Mutating an antibody Fv against a Pseudomonas TonB-dependent receptor

The target is a TonB-dependent receptor from Pseudomonas, possibly a single domain of it.

Target sequence: MACDLDSHRDYAIDAGLLSNTLLDIGRINGCVIVFEPGLIVDKRSKSVRGRLTGYEAARQALDASGFELSRTANGTLKLLPNYIKIRNAKAETGV

Starting Fv, numbered sequentially along each chain: VH: QVQLVQSGAEVKKPGSSVKVSCEASGVNINFEMFSWVRQAPGQGLEWMGGIVPIFGIINYAQKFQGRVTITADGLTSTVYMELSRLRSEDTAVYFCARNPGSSRSSYRNRDIWGQGTMVTVSA VL: DIQMTQSPSSLSASVGDRVTITCRASQSIFESLNWYQQKPGKAPSLLIFSADRLKSGVPSRFSGSGSGTDFTLTISSLQPEDFATYYCQQYDSTRKTFGQGTKVEIK

Computed backbone of the complex, before any changes:
């Protein structure tokens, strides 16, 4: 299946492990997601619900996490840290 | 149809290593999460580690950290588990499994298990 | 690692009985819990995912409930083919863990 981030699909993914949620979104849309693996280990995702494009679903999963999402020239998703946003997200959830 | 076929039974001496293969058919292993799970005779299931090839994520249970290595080869559609410095307590059936996903709306995330590989460690 | 504690370790029951198995996590795992069934000499088989969702083809006498730390598997009317060992497994962490198992024996 070729990567298709633009078709609308119905999502019902519970909040949980971010890597699981991104794997499900990638699997559903046939898309590779590029990131530094250590950055998302044991990070939580918000639930992803609704009729969304694959891009919208990935953005919803990443909401308030401090990561930015972009498309590569090859049609894959790339997850990039924004270190200022990541620091702010940790301050909101941590001590 | 998705199938996981594991390598055959092995008899090993203490101190040696074993590498078990798990060949997947009917699935693109890059988009899957795989686990290695063992079960000693008469005992419960023990999660050893897992791999998510598309993300380059490899995790090991703390008990096996430093002794287990899990790899995947997308060209041969095969996942491997190597356990080193074997002891008699490592005698078990070793399963590979494709983990179910977290989506409530998709059963594409069904579990699939290999047939198991008996590894016997004895002097 | 998140510890998963099942209760009871084993039980004996008659065909037709209602059977309840519990699983407690050492920290909240939300709904990230699977239930597996394993028959002797076989690989495990998924029954329930996301705490309460039946896998396709699993009989409706199986049900799951709970969230957070406390979870329950119920067999509403035990059948002879339900003789097996049952395991919970959390997947809220990348380091998965199983409960120790509950062996269900038919009287």
């Amino acid at each position: 299946m070729a990567c298709d981030l633009d078709s609308h699909r119905d999502y019902a993914i519970d909040a949980g492990l971010l890597s699981n949620t991104l794997l499900d979104i990638g699997r559903i849309n046939g898309c590779v997601i590029v990131f530094e693996p250590g950055l998302i280990v044991d990070k939580r995702s918000k639930s992803v619900r609704g009729r969304l494009t694959g891009y919208e679903a990935a953005r919803q999963a990443l909401d308030a996490s401090g990561f930015e999402l972009s498309r590569t020239a090859n049609g894959t998703l790339k997850l990039l840290p924004n270190y200022i946003k990541i620091r702010n997200a940790k301050a909101e959830t941590g001590v | 149809q998705v199938q996981l076929v594991q390598s055959g039974a092995e008899v090993k001496k203490p101190g040696s290593s074993v590498k078990v293969s798990c060949e997947a058919s009917g699935v693109n292993i890059n988009f899957e999460m795989f686990s290695w799970v063992r079960q000693a005779p008469g005992q419960g299931l023990e999660w050893m580690g897992g791999i998510v090839p598309i993300f380059g994520i490899i995790n090991y249970a703390q008990k096996f950290q430093g002794r287990v290595t899990i790899t995947a080869d997308g060209l041969t559609s095969t996942v491997y588990m190597e356990l080193s410095r074997l002891r008699s307590e490592d005698t078990a059936v070793y399963f590979c499994a494709r983990n179910p996903g977290s989506s409530r709306s998709s059963y594409r995330n069904r579990d699939i298990w290999g047939q198991g590989t008996m590894v016997t460690v004895s002097a | 690692d998140i510890q998963m504690t099942q209760s009871p370790s084993s039980l004996s029951a008659s065909v037709g009985d209602r059977v309840t198995i519990t699983c407690r996590a050492s920290q909240s795992i939300f709904e990230s819990l699977n239930w597996y069934q394993q028959k002797p000499g076989k690989a495990p088989s998924l029954l329930i995912f996301s705490a309460d969702r039946l896998k396709s083809g699993v009989p409706s006498r199986f049900s799951g409930s709970g969230s957070g730390t406390d979870f329950t598997l119920t067999i509403s009317s035990l059948q002879p083919e339900d003789f097996a060992t049952y395991y919970c497994q959390q997947y809220d962490s990348t380091r998965k863990t199983f409960g120790q198992g509950t062996k269900v024996e038919i009287k």

All structures and binding effects here are predictions rather than measurements, and they may be mistaken.

There is reason to expect that heavy-chain S102N strengthens binding to the target. In CDR-H3, the serine hydrogen-bonds only to target D24. The asparagine keeps the backbone bond to D24, bonds to target N20 and T21 in the same helix, and reaches the backbone of target L17, while its own backbone pairs with that of target D14. An amide both donates and accepts hydrogen bonds, which probably suits this polar spot between loop and helix. This mutant becomes the running best.

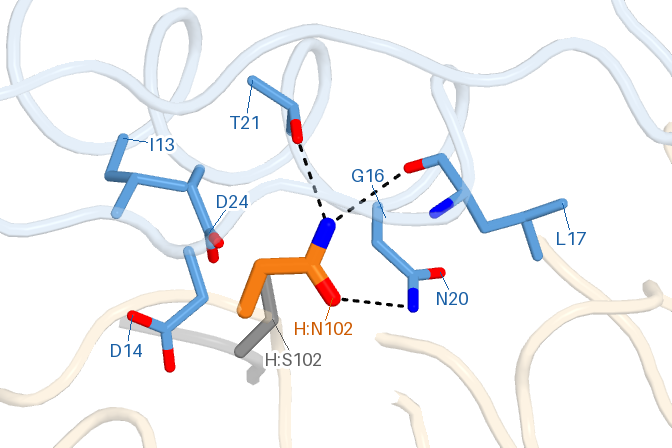
Heavy-chain S102N, with the old side chain gray, the new one orange, and target residues including D14, L17, N20, T21 and D24 blue. The close-ups each come from a single predicted structure, whose polar contacts are dashed; some don't hold up in repeat predictions, and the text doesn't count them.

Heavy-chain G101R+S103N is predicted to be affinity-lowering. G101 only grazes target D24, whereas the arginine lies against target R27, bringing like charges together. N103 rests on target I13 but lacks the serine's backbone bond to target D24. Between them, heavy-chain N102 loses its bonds to target D14, L17 and N20. Repulsion and a disturbed loop are both plausible causes, and the pair is dropped.

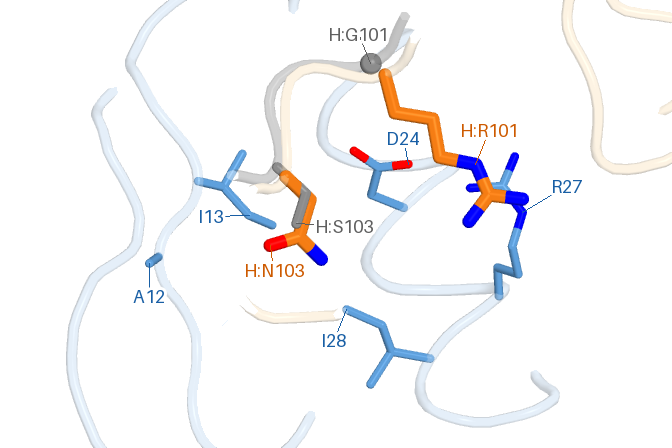
Heavy-chain G101R+S103N beside target I13, D24 and R27.

For the binder carrying heavy-chain F31I + light-chain F30D, the modelled association is strongly disfavored relative to the running best. Before the change, heavy-chain F31 in CDR-H1 makes a backbone hydrogen bond to target R27, and light-chain F30 in CDR-L1 leans on target R44. The mutant cannot be placed reliably, so its contacts are unknown. Losing either aromatic ring could be responsible, and neither mutation is kept.

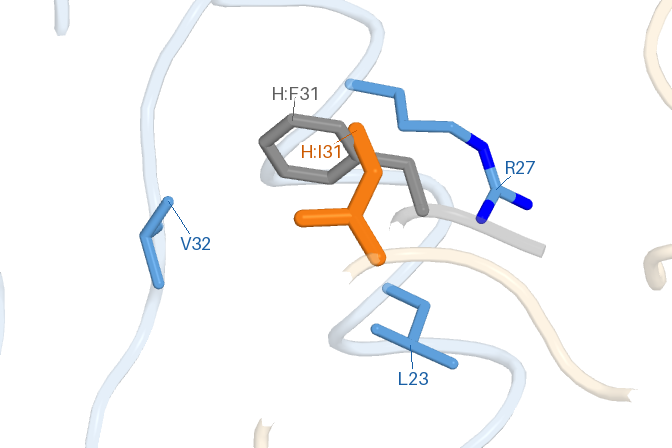
Heavy-chain F31I near target L23, R27 and V32.

For heavy-chain F31G + light-chain S93D, the predicted strength of binding shrinks sharply. Again no dependable pose emerges. Glycine removes the ring and loosens a backbone that bonds to target R27. In CDR-L3, aspartate replaces a serine that hydrogen-bonds to target D42, potentially setting acid against acid. The pair is dropped, though heavy-chain 31 is a suspect shared with the previous mutant.

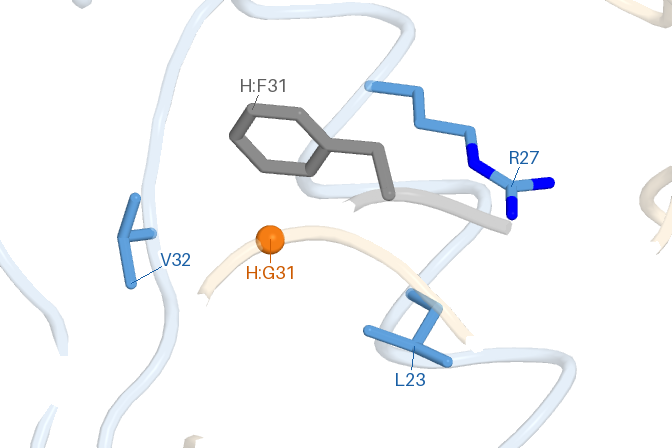
Heavy-chain F31G near target L23, R27 and V32.

Heavy-chain M33I+I57M can be expected to make binding stronger. In CDR-H1, M33 only brushes target N20 and L23, while the isoleucine settles against L23. In CDR-H2, I57 contacts target I40, and the longer, more flexible methionine instead reaches target S19, P37 and V41. Both seem to fit largely nonpolar surfaces better, but their contributions cannot be separated. Both join N102 in the running best.

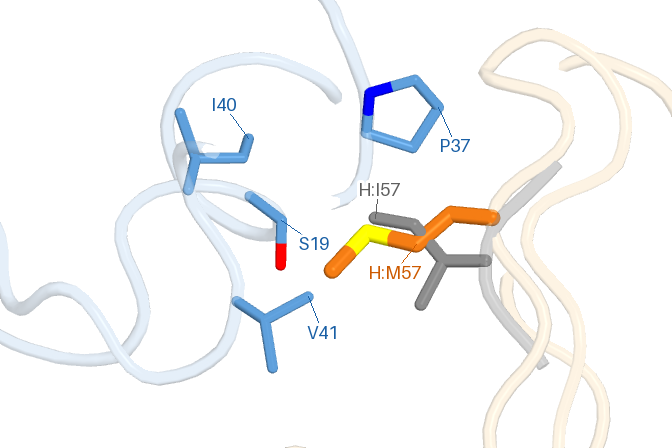
Heavy-chain I57M among target S19, P37, I40 and V41.

Heavy-chain S103Y + light-chain T94S is computed to be affinity-lowering. The tyrosine keeps the serine's backbone bond to target D24, and its packing shifts from D24 to target I13 and I28. In CDR-L3, S94 still hydrogen-bonds to target D42 but lacks the threonine's methyl group and its contact with target L17. Heavy-chain M57 also picks up target F35 and I40. These contacts do not clearly explain the decline, and the pair is set aside.

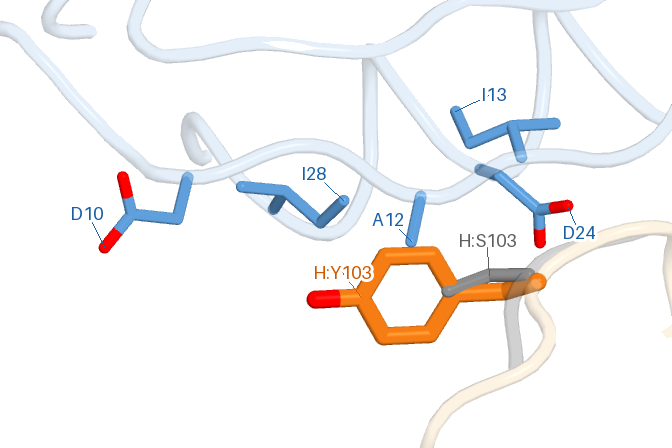
Heavy-chain S103Y beside target I13, D24 and I28.

With light-chain T94S alone, the predicted association is on par with the running best. The contact with target L17 again disappears while the bonds to target D42 remain, so the methyl seems dispensable here. That points to heavy-chain S103Y, alone or in combination, as the previous mutant's difficulty. T94 stays.

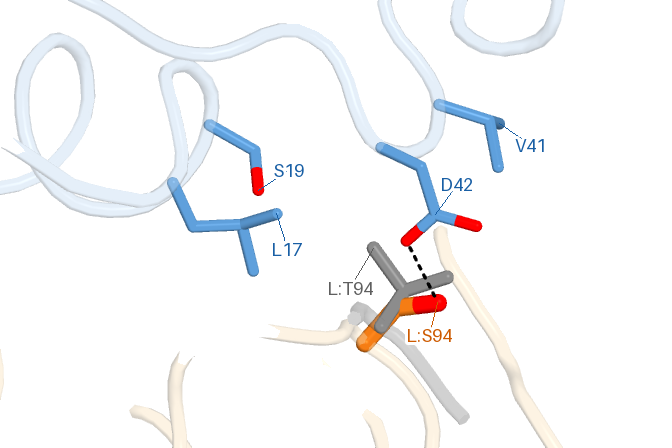
Light-chain T94S near target L17 and D42.

For light-chain F30L, the computed strength of binding persists. Leucine rests on target R44 as phenylalanine does, and light-chain S28 gains a backbone hydrogen bond to that arginine. An aromatic ring appears unnecessary here, although this does not show that the earlier aspartate is tolerated. F30 stays.

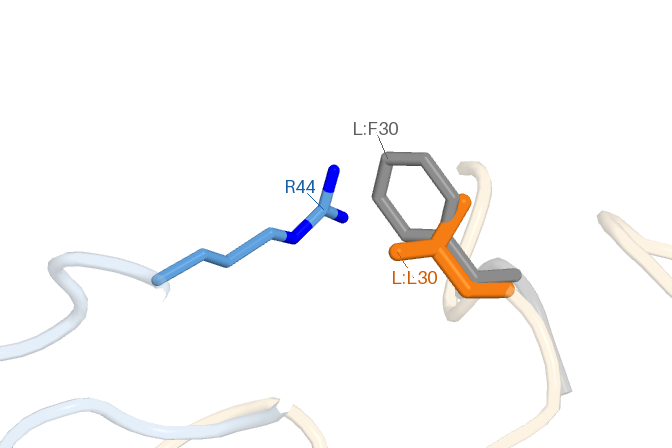
Light-chain F30L against target R44.

There is reason to expect that light-chain S32N+D92Y leaves binding neither stronger nor weaker. Position 32 in CDR-L1 remains peripheral, skimming target R44 and now A15 too. In CDR-L3, D92 forms a salt bridge with target R44, whereas the tyrosine lies against R44 and bonds to it through the backbone. Light-chain T94 gains a bond to the backbone of target D42 but leaves target L17, and light-chain F30 leaves R44. The exchanges seem to cancel, and the running best is unchanged.

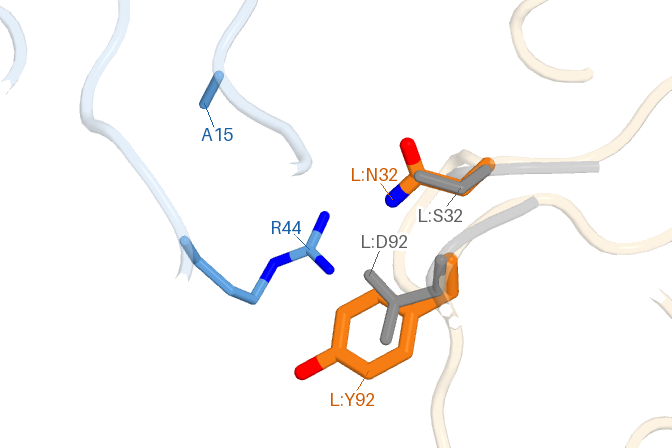
Light-chain S32N+D92Y near target A15 and R44.

Heavy-chain S103Y + light-chain D92Y+T94S is modelled as affinity-lowering. Heavy-chain Y103 extends the serine's contact with target D24 to A12, I13 and I28. Light-chain Y92 again trades the salt bridge for packing on target R44, and S94 holds target D42 without touching L17. Meanwhile heavy-chain N102 loses its bond to target N20, and light-chain F30 leaves R44. The added packing may not repay these losses, and nothing is carried forward.

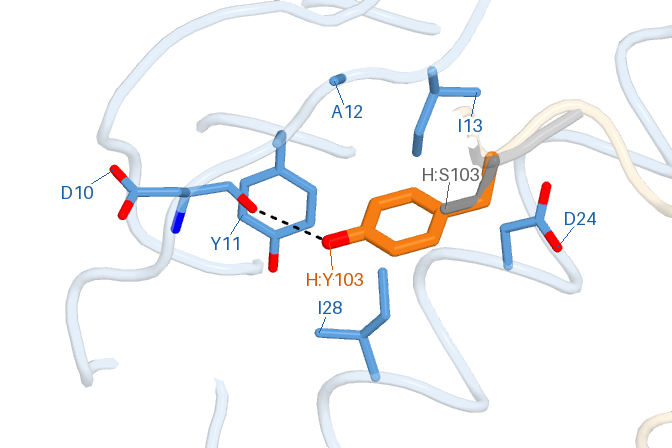
Heavy-chain S103Y with target A12, I13, D24 and I28.

For the binder carrying heavy-chain N102R, the predicted association is heavily disfavored relative to the running best. The arginine bonds to the backbone of target D14 and A15 but gives up the asparagine's bonds to target L17, N20, T21 and D24. Heavy-chain S103 also lets go of D24, and heavy-chain F31 of target G26. Despite the acidic residues nearby, arginine is probably too long for this site. N102 stays.

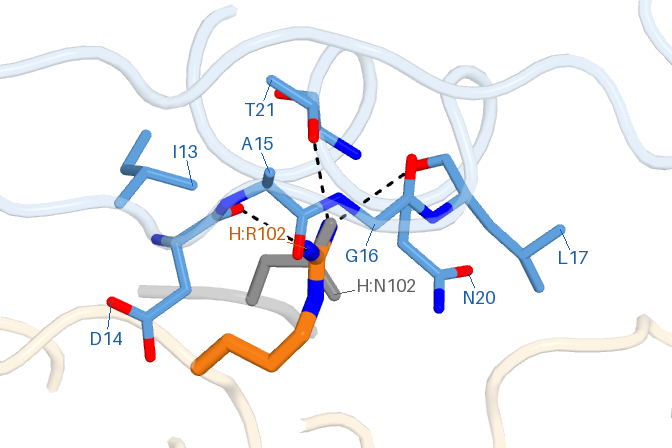
Heavy-chain N102R among target D14, A15, L17, N20 and T21.

For heavy-chain S103Y+S106P, the modelled strength of binding shrinks. The tyrosine covers target I13, D24 and I28, but the serine's backbone bond to D24 is gone. Position 106 has no lasting target contact as either residue, so any effect of proline is probably indirect, through the shape of CDR-H3. The pair is dropped.

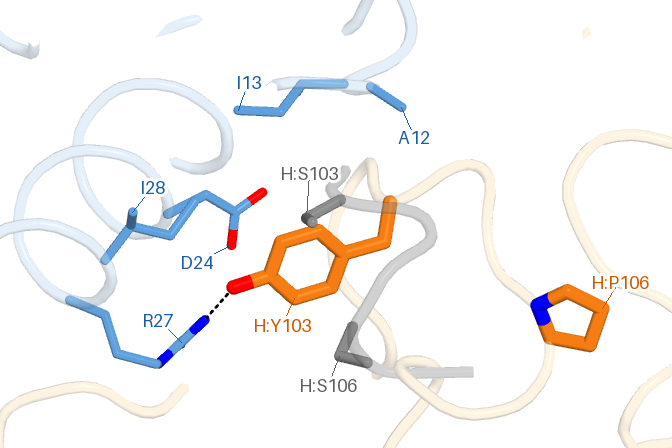
Heavy-chain S103Y+S106P with target I13, D24 and I28.

Heavy-chain F31D+N102Y + light-chain Y91L is expected to make binding much weaker. No reliable pose is found. Heavy-chain D31 removes a ring that lies on target G26, R27 and C31, and Y102 puts a bulky ring into the asparagine's hydrogen-bond network. Light-chain Y91, in CDR-L3, only grazes target L17 beforehand. The heavy-chain mutations are the likelier causes, though none is isolated, and all are discarded.

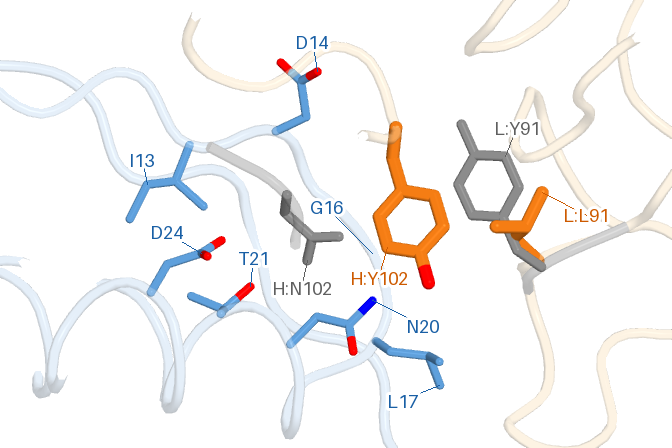
Heavy-chain N102Y and light-chain Y91L, laid onto the earlier design's pose, with target D14, L17, N20, T21 and D24.

Heavy-chain S103Y + light-chain S32N is predicted to be affinity-lowering. The tyrosine retains the backbone bond to target D24, shifts its packing to target I13 and I28, and adds a hydrogen bond to the backbone of target D10. Light-chain N32 skims target A15 and G16 as well as R44. The contacts offer no clear reason for the loss, and the pair is not kept.

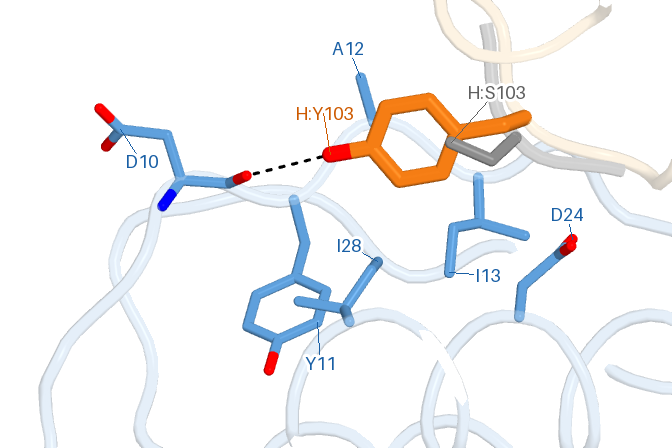
Heavy-chain S103Y near target D10, I13, D24 and I28.

For the binder carrying heavy-chain S103Y + light-chain K55V+D92Y, the computed association is favored over the running best. Heavy-chain Y103 keeps the serine's hold on target D24 and adds I13 and I28. Light-chain Y92 replaces the salt bridge with packing and a backbone bond to target R44. Light-chain T94 gains a bond to the backbone of target D42 while leaving L17, and light-chain F30 leaves R44. Heavy-chain R104 no longer sits near the like-charged target R49.

Light-chain 55, in CDR-L2, has no persistent target contact as lysine or valine. The earlier mutant with both tyrosines differs only in having light-chain K55 and S94, so removing the lysine, keeping the threonine, or both may matter. All three mutations enter the running best.

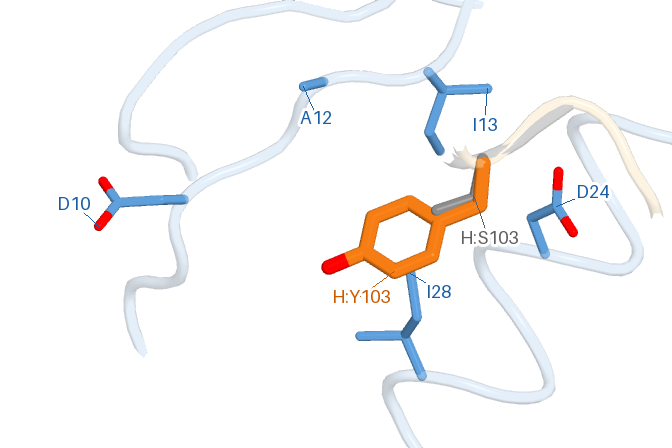
Heavy-chain S103Y against target I13, D24 and I28.

For heavy-chain F55Y, the predicted strength of binding persists. In CDR-H2, the phenylalanine lies on target S19, L22, L23 and F35. The tyrosine keeps L23 and F35 but moves toward target V32 and I33, hydrogen-bonding to the I33 backbone. Heavy-chain F31 trades its packing on target G26, R27 and C31 for V32. The new bond seems only to offset the rearrangement, and F55 stays.

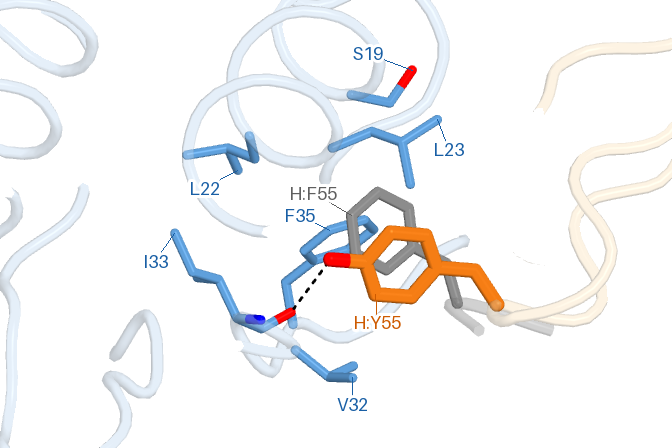
Heavy-chain F55Y among target L22, L23, V32, I33 and F35.

There is reason to expect that heavy-chain I33T + light-chain S32N+T94S makes binding far weaker. The smaller, polar heavy-chain T33 only brushes target L23, where isoleucine sits snugly. Light-chain N32 remains marginal, and S94 loses the bond to the backbone of target D42 while keeping its other bonds to that residue. Both light-chain mutations appear in earlier neutral mutants, which makes I33T the main suspect, although the background has since changed. None is kept.

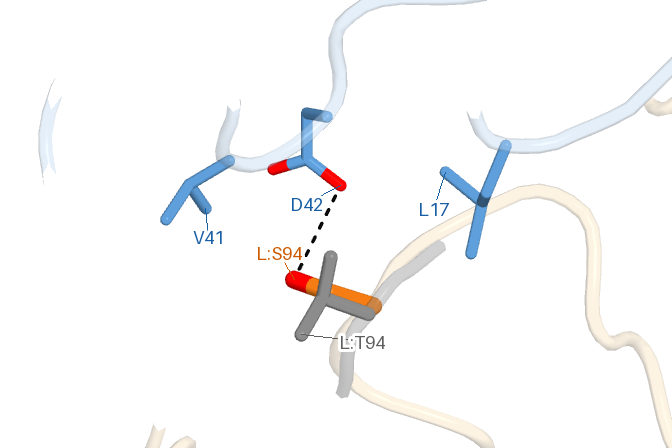
Light-chain T94S near target L17, V41 and D42.

The best design overall carries heavy-chain M33I+I57M+S102N+S103Y and light-chain K55V+D92Y. It is predicted to bind far better than the starting Fv, with a confidently modelled interface.

Final sequence: VH: QVQLVQSGAEVKKPGSSVKVSCEASGVNINFEIFSWVRQAPGQGLEWMGGIVPIFGMINYAQKFQGRVTITADGLTSTVYMELSRLRSEDTAVYFCARNPGNYRSSYRNRDIWGQGTMVTVSA VL: DIQMTQSPSSLSASVGDRVTITCRASQSIFESLNWYQQKPGKAPSLLIFSADRLVSGVPSRFSGSGSGTDFTLTISSLQPEDFATYYCQQYYSTRKTFGQGTKVEIK

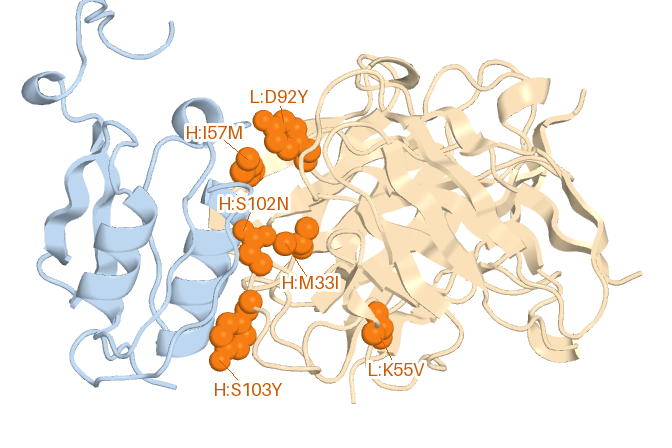
The final complex, with the target pale blue, the binder pale orange, and side chains that differ from the start as orange spheres.

The predictions favor a compact amide at heavy-chain 102, linking the target loop at D14 and L17 to the helix at T21 and D24. They also favor nonpolar cover for target L23 and its surroundings, with isoleucine at heavy-chain 33, an aromatic ring at 55 and methionine at 57, the first and last supported only as a pair. Heavy-chain F31 is best left beside target R27, since every mutant replacing it loses a reliable pose, though each carries other mutations too.

On the light chain, the predictions favor small hydroxyl side chains at 93 and 94 facing target D42, while target R44 does not appear to require a salt bridge. Tyrosine at heavy-chain 103 is favored only in the combination with light-chain V55, Y92 and T94. Long or bulky residues at heavy-chain 102 look worth avoiding, as do, less certainly, a small polar residue at heavy-chain 33, a positive charge at heavy-chain 101 beside target R27, and an acid facing target D42.